Fitting a nanobody to a HicB family antitoxin

The chemical problem at this site is how to cover nonpolar surface without stranding the polar groups around it. The target, a type II toxin-antitoxin system HicB family antitoxin from a Chloroflexota bacterium, presents strands bearing valine, alanine and tyrosine, alongside loops and helical surface with charged side chains and accessible backbone. The binder is a 119-residue nanobody. Every structure and binding outcome here is a computed prediction, with nothing measured.

Target sequence: MKLEEYLAIPYRLVAYSAEAADGTWRRYAAYPEIGCVSEADTPWEAQEQLEEQRVRYIIDHVQRGEPIPVPRPPLKSLTTVLDVERLGFARWLVETEQLNEGE

Starting nanobody: QVKLQESGGGLVQPGGSLRLSCASSVPVSSMNFVGWYRQAPGKQRELVAGILPADELDYADSVKGRFTISRDDAKNTVFLQMNSLTTEDTAVYYCNAAVTVGKRLYSYWGQGTQVTVSS

Modelled complex:
Amino acid sequence: MKLEEYLAIPYRLVAYSAEAADGTWRRYAAYPEIGCVSEADTPWEAQEQLEEQRVRYIIDHVQRGEPIPVPRPPLKSLTTVLDVERLGFARWLVETEQLNEGE
Amino acid sequence: QVKLQESGGGLVQPGGSLRLSCASSVPVSSMNFVGWYRQAPGKQRELVAGILPADELDYADSVKGRFTISRDDAKNTVFLQMNSLTTEDTAVYYCNAAVTVGKRLYSYWGQGTQVTVSS
């Protein structure tokens, strides 16, 4: 399975608000099937952070040859789900991490 | 550096119960996600149960009402209580924990413990 196909897997999304340990209410988003969780002040920020985690998770596991859960097949409309910005962001993450590690 | 060690697997008859334990070398309370996954022969690894922030619990539909995930922060241990077991629950069960530090997700897996449900 190619990187683009892994990025198109529709993992189950969970989103909720809950009281944090300090008594303030926070927004959470998660893909429990891959163990990605985010916390933010707004739902949009939580979802944006979650997407960065999902993409990084997938890239890291592909690079290391580690198994990635496939609970459902990738979406058929890859170009509709994966746009150029998302693919560009994923490539940027790999290049940035590899360059920093090589130094 | 983080080590997870599962225990409590074994052979059990249908309708029986088992309790799995996952000991962590670091505080479980420092993780954003802890969970149990399983993999049967010829099948893909699947989430069984997870604990999300603020103790939000998540279960696969196939185990709801039969399995209970919990943790004991003082013992750095995550548990999976499995009741009303059937042969379809036969699998290797893996503990998982994850945390985000900055932009980086760190995810850790145990070696797995075999659960066999057989008459």

Numbering runs sequentially along each chain and follows no antibody scheme. All replacements are in the binder, and each mutant is made from and compared with the working design, meaning the best so far.

The first mutant is p.Leu52Trp, in CDR2, where the leucine rests against target Val14, Tyr16, Ala30 and Pro32. The model says this greatly weakens the interface. No reliable placement emerges for the mutant, so there are no new contacts to interpret. The indole may simply be too large for the space.

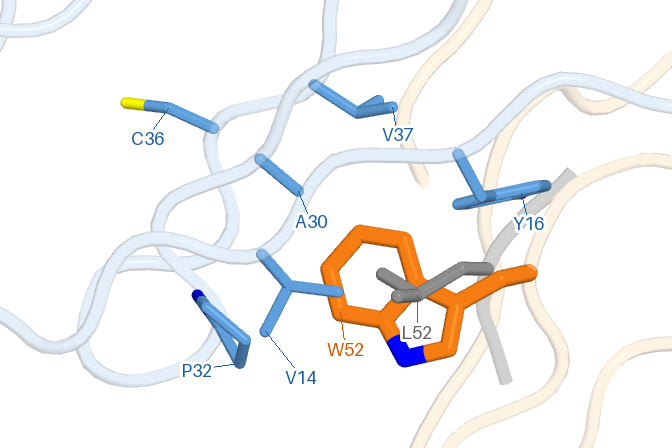
Close-up of p.Leu52Trp, with the old side chain gray, the new one orange, and target residues including Val14, Tyr16, Ala30 and Pro32 blue. Throughout, dashed lines are the polar contacts of just the one model drawn; the description keeps to bonds found in a majority of the models.

In CDR3, p.Leu105Ser replaces a leucine lying against target Tyr57. In the prediction, this variant looks like neither a better nor a worse binder than the working design. Serine only grazes target Gly35 and Gln53, which suggests that the Tyr57 contact is dispensable. The starting sequence stays.

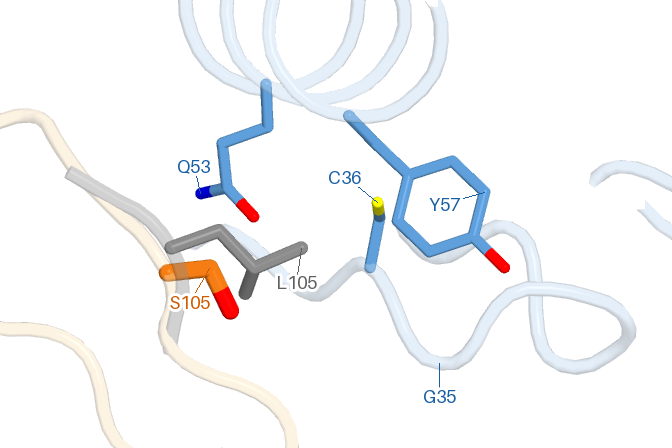
Close-up of p.Leu105Ser with target Gly35, Cys36, Gln53 and Tyr57.

Next, p.Leu52Phe + p.Pro53Arg changes the leucine on the target's strands and the neighboring proline, which touches target Tyr28 and Val37 and hydrogen bonds through its backbone to Tyr16. So here's the deal with this variant: it is predicted to bind far worse. Phenylalanine meets target Ala30, Pro32 and Val37 but leaves Val14 and Tyr16, while arginine keeps the backbone bond and Tyr28 but loses Val37. Poorer coverage of the strands is a plausible cause, though either replacement could be responsible.

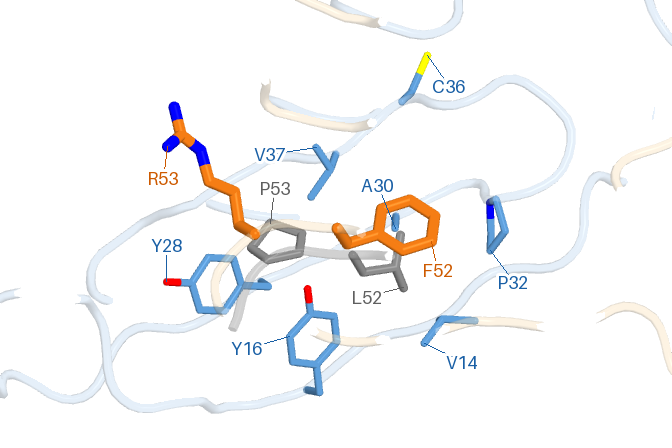
Close-up of p.Leu52Phe + p.Pro53Arg with target Val14, Tyr16, Tyr28, Ala30, Pro32 and Val37.

The mutant p.Leu52Tyr + p.Asp58Asn alters the same leucine and a CDR2 aspartate that forms a salt bridge with target Arg12 and touches Pro32. Applied to this binder, the pair yields a much looser predicted binder. Tyrosine hydrogen bonds to the target's Pro32 backbone but gives up Val14 and Tyr16, and asparagine holds Arg12 with only a hydrogen bond. Both the shifted packing and the lost charge pairing may contribute.

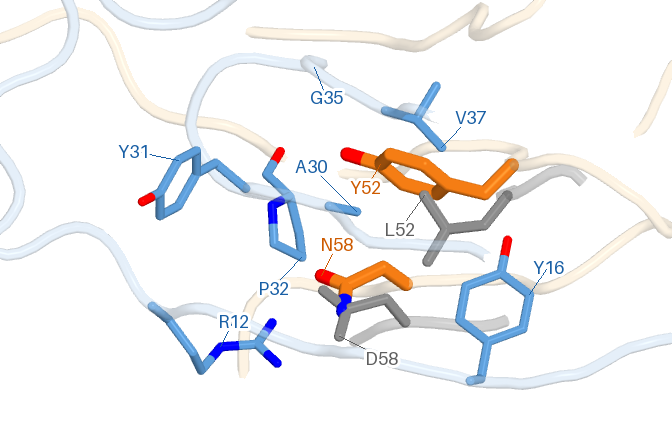
Close-up of p.Leu52Tyr + p.Asp58Asn with target Arg12, Tyr16, Ala30, Pro32, Gly35 and Val37.

In CDR1, p.Val28Ile + p.Phe33Trp replaces a valine with no lasting target contact and a phenylalanine lying over target Pro32, Gly35 and Val37. For this pair, predicted binding improves over the working design. Tryptophan covers the same residues, and Ile28 still has no steady partner. Elsewhere, binder Tyr37 gains a hydrogen bond to the target's Gly35 backbone, and binder Arg45 reaches target Pro67. The broader ring may cover this patch more fully, but its effect cannot be separated from the isoleucine's. Both replacements are carried forward.

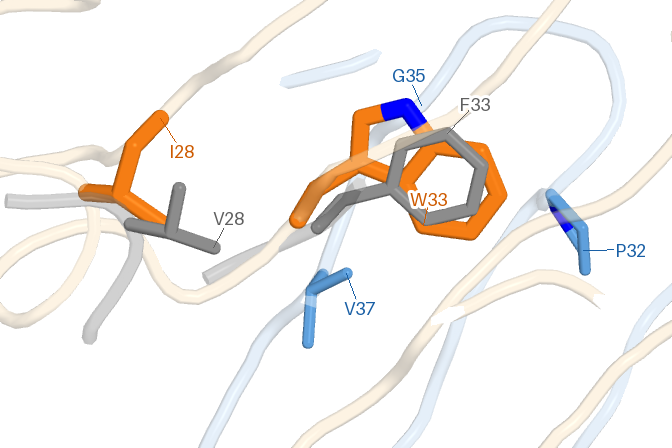
Close-up of p.Val28Ile + p.Phe33Trp with target Pro32, Gly35 and Val37.

On this new background comes p.Leu52Tyr alone, with the leucine touching target Tyr16 and Ala30. The model says it weakens the interface severely. Tyrosine reaches target Val14 and Pro32 as well, but binder Leu47 loses target Glu33, binder Asp58 loses Pro32, and binder Arg45 loses Pro67. The larger ring seems to make its own contacts at the expense of others.

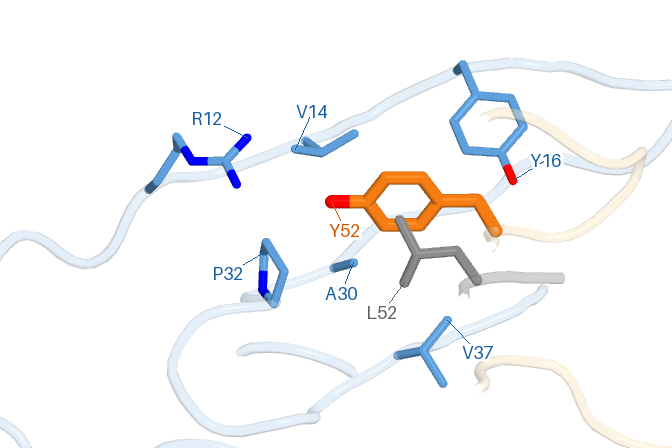
Close-up of p.Leu52Tyr with target Val14, Tyr16, Ala30 and Pro32.

The replacement p.Thr100Leu changes a CDR3 threonine that now sits against target Gln53. This variant looks, by prediction, like a better binder than the working design. Leucine settles against target Ser38, while binder Leu52 picks up target Val37 and binder Lys103 picks up Gln49. Some other contacts lapse, including binder Trp33 with target Val37, so the gain may reflect a small resettling of the interface. Leu100 joins the working design.

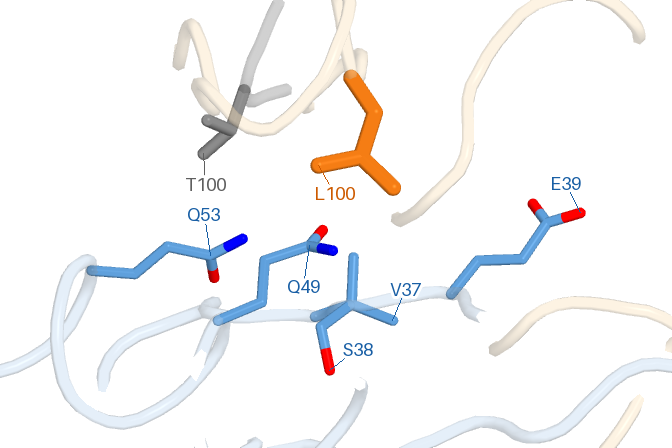
Close-up of p.Thr100Leu with target Val37, Ser38, Glu39, Gln49 and Gln53.

With p.Pro53Leu + p.Arg104Gln, the outgoing residues are the proline on target Tyr28 and Val37 and a CDR3 arginine close to the like-charged target Arg56. Here's the deal with this one: it is expected to bind much worse. Glutamine hydrogen bonds to Arg56, and Leu53 keeps target Tyr16 and Tyr28, but neither it nor binder Leu52 now touches Val37. Disturbed CDR2 packing probably outweighs any relief of repulsion.

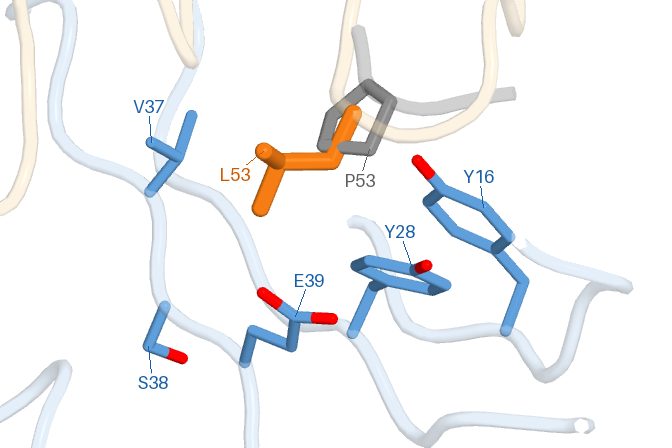
Close-up of p.Pro53Leu with target Tyr16, Tyr28 and Val37.

Then p.Leu105Trp enlarges a leucine that, in the working design, contacts target Cys36 and Gln53. Applied here, it yields a far looser binder in the model. Tryptophan keeps those partners and adds target Val37, but binder Leu100 comes off Ser38 and binder Lys103 comes off Gln49. Accommodating the ring likely displaces other parts of CDR3.

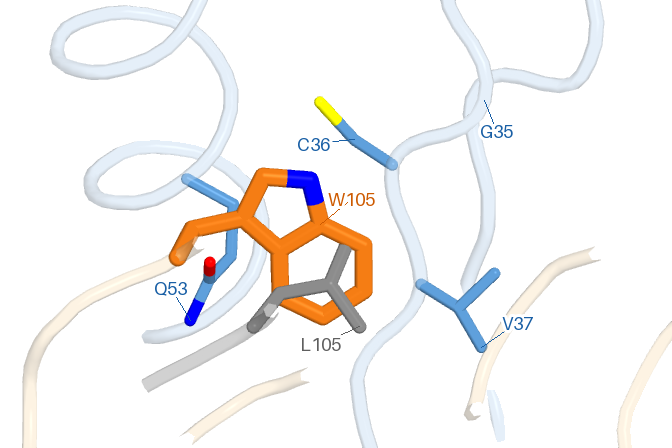
Close-up of p.Leu105Trp with target Gly35, Cys36, Val37 and Gln53.

The mutant p.Leu52Ser puts a small polar residue where leucine now spans target Val14, Tyr16, Ala30 and Val37. Computed binding deteriorates sharply versus the working design. Serine retains only Tyr16. Taken with the aromatic replacements, this suggests that the patch needs to be filled, and by a side chain of closely matching size.

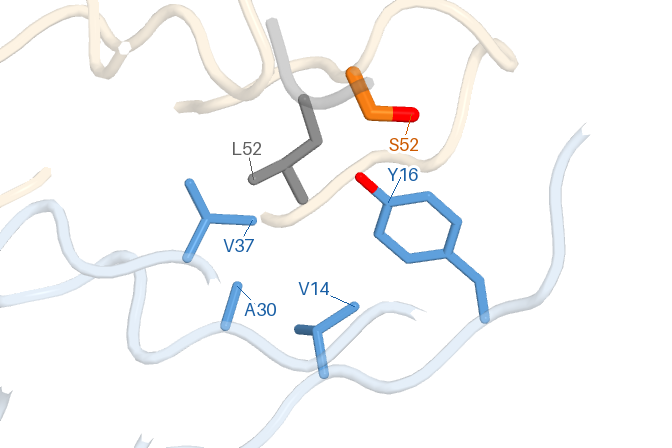
Close-up of p.Leu52Ser with target Val14, Tyr16, Ala30 and Val37.

In p.Leu100Gln + p.Arg104Glu, the leucine on target Ser38 and the arginine near target Arg56 change together. The model says the interface stays about as strong as before. Glutamine hydrogen bonds to the target's Glu39 backbone and glutamate forms a salt bridge with Arg56, while binder Leu52 loses target Ala30 and Val37. The new polar bonds may only repay the lost packing and the cost of shedding water. Neither replacement is kept.

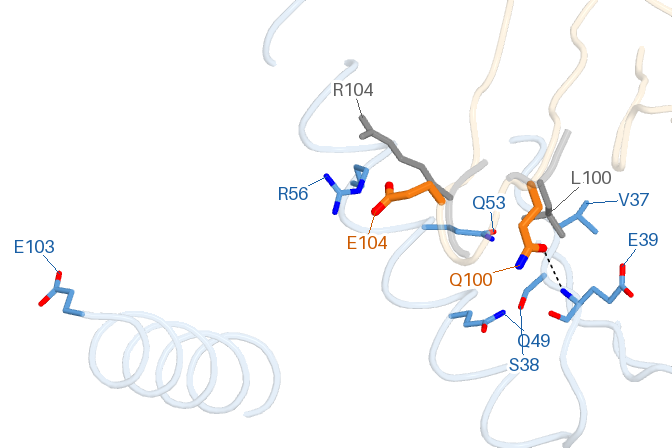
Close-up of p.Leu100Gln + p.Arg104Glu with target Ser38, Glu39 and Arg56.

Next, p.Arg104Gly removes the side chain near target Arg56 altogether. As modelled, this variant looks no better or worse a binder than the working design. Glycine has no persistent target contact and the other contacts are unchanged, so the apparent charge repulsion probably costs little. Arginine stays.

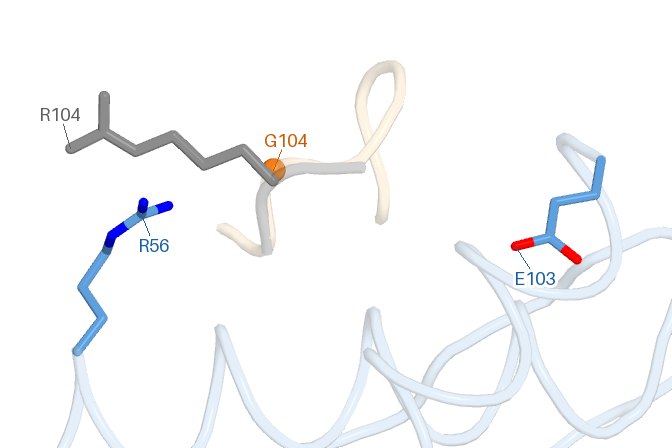
Close-up of p.Arg104Gly with target Arg56 and Glu103.

One position earlier, p.Lys103Ser shortens a lysine that leans on target Gln49. The deal with this variant is that predicted binding is about the same. Serine still touches Gln49, and its backbone hydrogen bonds to target Gln53. The lysine's length and charge appear unnecessary, but the working design is unchanged.

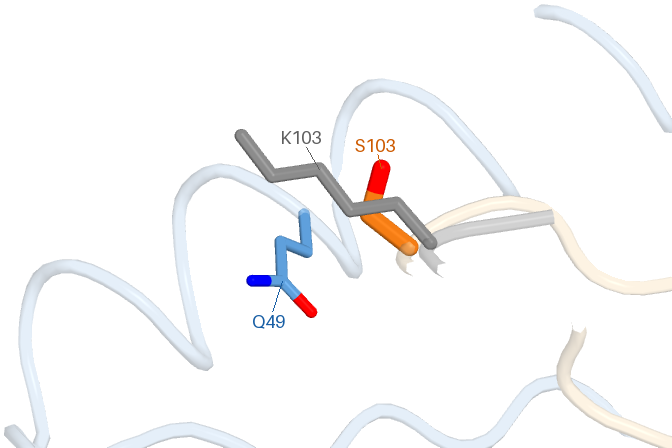
Close-up of p.Lys103Ser with target Gln49.

The pair p.Leu100Ile + p.Leu105Pro replaces the CDR3 leucines that touch target Ser38 and target Cys36 and Gln53, respectively. Applied to this binder, it yields much looser predicted binding. Isoleucine moves to Gln53, and proline keeps the old partners and adds target Tyr57. Binder Lys103 gains a salt bridge with target Glu52, but framework Tyr37 and Gln44 lose their hydrogen bonds to the target backbone at Gly35 and Val70. Proline and beta-branched isoleucine both restrict the backbone, so either could reshape the loop and shift the framework.

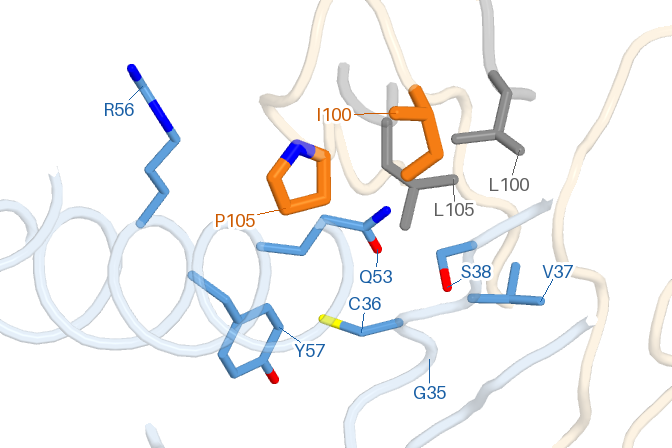
Close-up of p.Leu100Ile + p.Leu105Pro with target Cys36, Ser38, Gln53 and Tyr57.

With p.Ala54Leu + p.Leu105Tyr, a CDR2 alanine that just brushes target Ala18 and Glu19 changes along with the leucine on target Cys36 and Gln53. Modelled binding deteriorates versus the working design. Leu54 rests on target Ala18 and Tyr28, and Tyr105 adds a hydrogen bond to the target's Gly35 backbone. However, binder Leu100 and Lys103 lose their partners just as they do with Trp105, which points toward the aromatic ring without clearing Leu54.

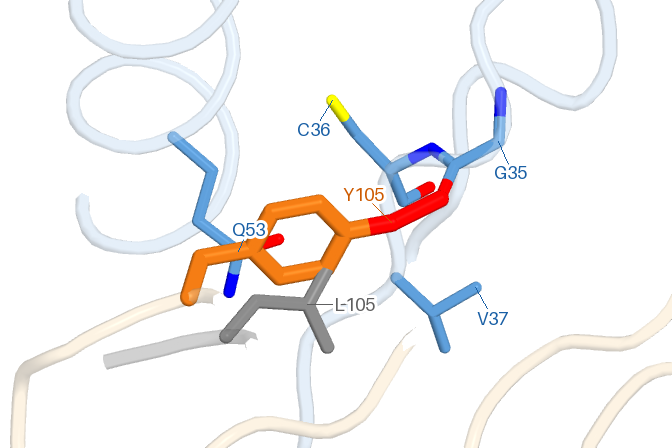
Close-up of p.Leu105Tyr with target Gly35, Cys36, Val37 and Gln53.

Also in CDR2, p.Glu56Phe replaces a glutamate lying against target Tyr16. The model says this leaves the strength of the interface essentially intact. Phenylalanine touches target Val14 as well as Tyr16, and the contacts do not explain why this brings no gain. Glutamate is retained.

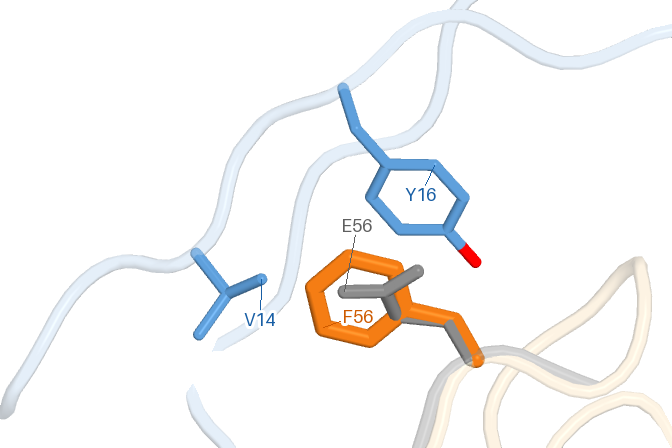
Close-up of p.Glu56Phe with target Val14 and Tyr16.

On its own, p.Leu100Gln swaps the leucine on target Ser38 for a polar residue of similar size. The variant looks equivalent to the working design in predicted binding and is not adopted. Glutamine only skims target Gln53, so neither hydrophobicity nor the Ser38 contact seems essential. The earlier gain may instead come from removing threonine's beta branch, which leucine and glutamine both lack.

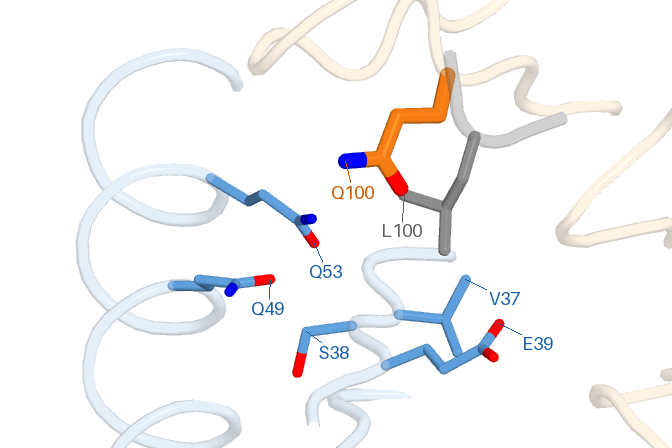
Close-up of p.Leu100Gln with target Val37, Ser38, Glu39, Gln49 and Gln53.

The mutant p.Leu52Ile + p.Leu105Gly changes the leucine over target Val14, Tyr16, Ala30 and Val37 and the one against target Cys36 and Gln53. So here's the deal: it is computed to bind far worse. Isoleucine keeps only Tyr16, as serine does, and glycine hardly reaches Gln53. Leucine's shape therefore seems to matter at position 52, although a more flexible CDR3 could share the blame.

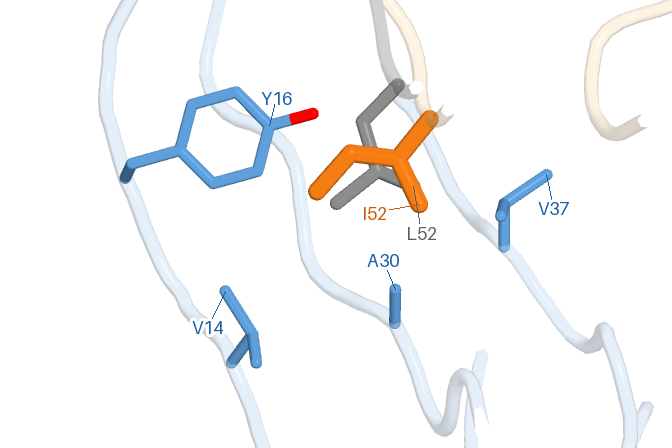
Close-up of p.Leu52Ile with target Val14, Tyr16, Ala30 and Val37.

In p.Pro53Trp + p.Lys103His, the outgoing residues are the proline whose backbone bonds to target Tyr16 and the lysine on target Gln49. Applied to the working design, the pair yields a far looser predicted binder. Histidine keeps Gln49, and tryptophan spreads over target Tyr28, Val37, Ser38 and Glu39. The Tyr16 hydrogen bond disappears, however, and binder Leu52 loses Val37, so disruption of CDR2 is the likelier cause.

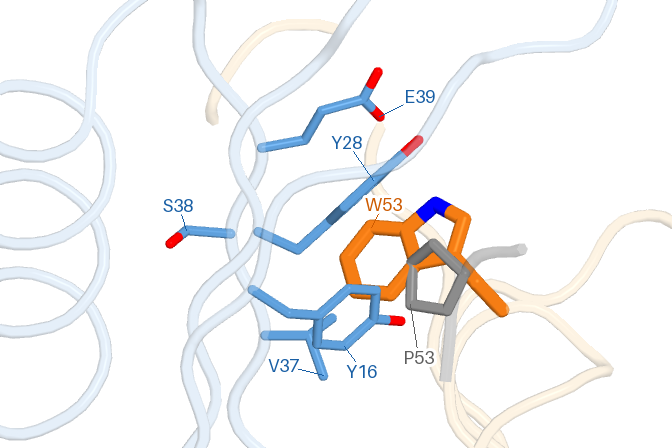
Close-up of p.Pro53Trp with target Tyr16, Tyr28, Val37, Ser38 and Glu39.

The best design overall is p.Val28Ile + p.Phe33Trp + p.Thr100Leu. It is predicted to bind far better than the starting nanobody, and its interface is modelled with confidence.

Final sequence: QVKLQESGGGLVQPGGSLRLSCASSVPISSMNWVGWYRQAPGKQRELVAGILPADELDYADSVKGRFTISRDDAKNTVFLQMNSLTTEDTAVYYCNAAVLVGKRLYSYWGQGTQVTVSS

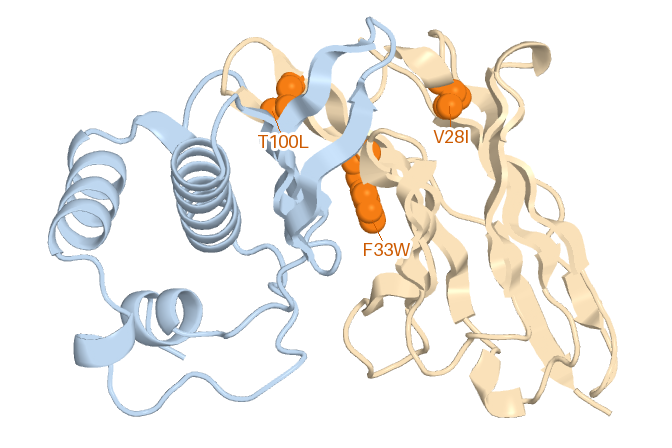
The whole final complex, with the target pale blue, the binder pale orange, and the side chains that differ from the start shown as orange spheres.

What the predictions favor against this target is, above all, a close fit of CDR2 to the strands. That means binder Leu52 over target Val14, Tyr16, Ala30 and Val37, and binder Pro53 against Tyr28 and Val37 with its backbone bonded to Tyr16. Around this core, the favored design lays Trp33, introduced together with Ile28, on target Pro32 and Gly35, and pairs Asp58 with target Arg12. Its framework also takes part, with Tyr37 and Gln44 bonding to the target backbone and Leu47 resting on target Pro32 and Glu33, though no mutant tests those positions.

In CDR3, the predictions prefer leucine to threonine at binder position 100, with glutamine about as good as leucine. Positions 103 and 104, like 56 in CDR2, accept some very different side chains without a predicted gain, and 105 accepts serine in the starting background. The predictions argue against aromatic or small polar residues at 52 and tryptophan at 105. On the weaker evidence of paired replacements, they also discourage isoleucine at 52, replacing Pro53, and tyrosine or proline at 105. In general, they favor preserving the CDR2 packing and the bonds to the target backbone over adding a contact that unsettles them.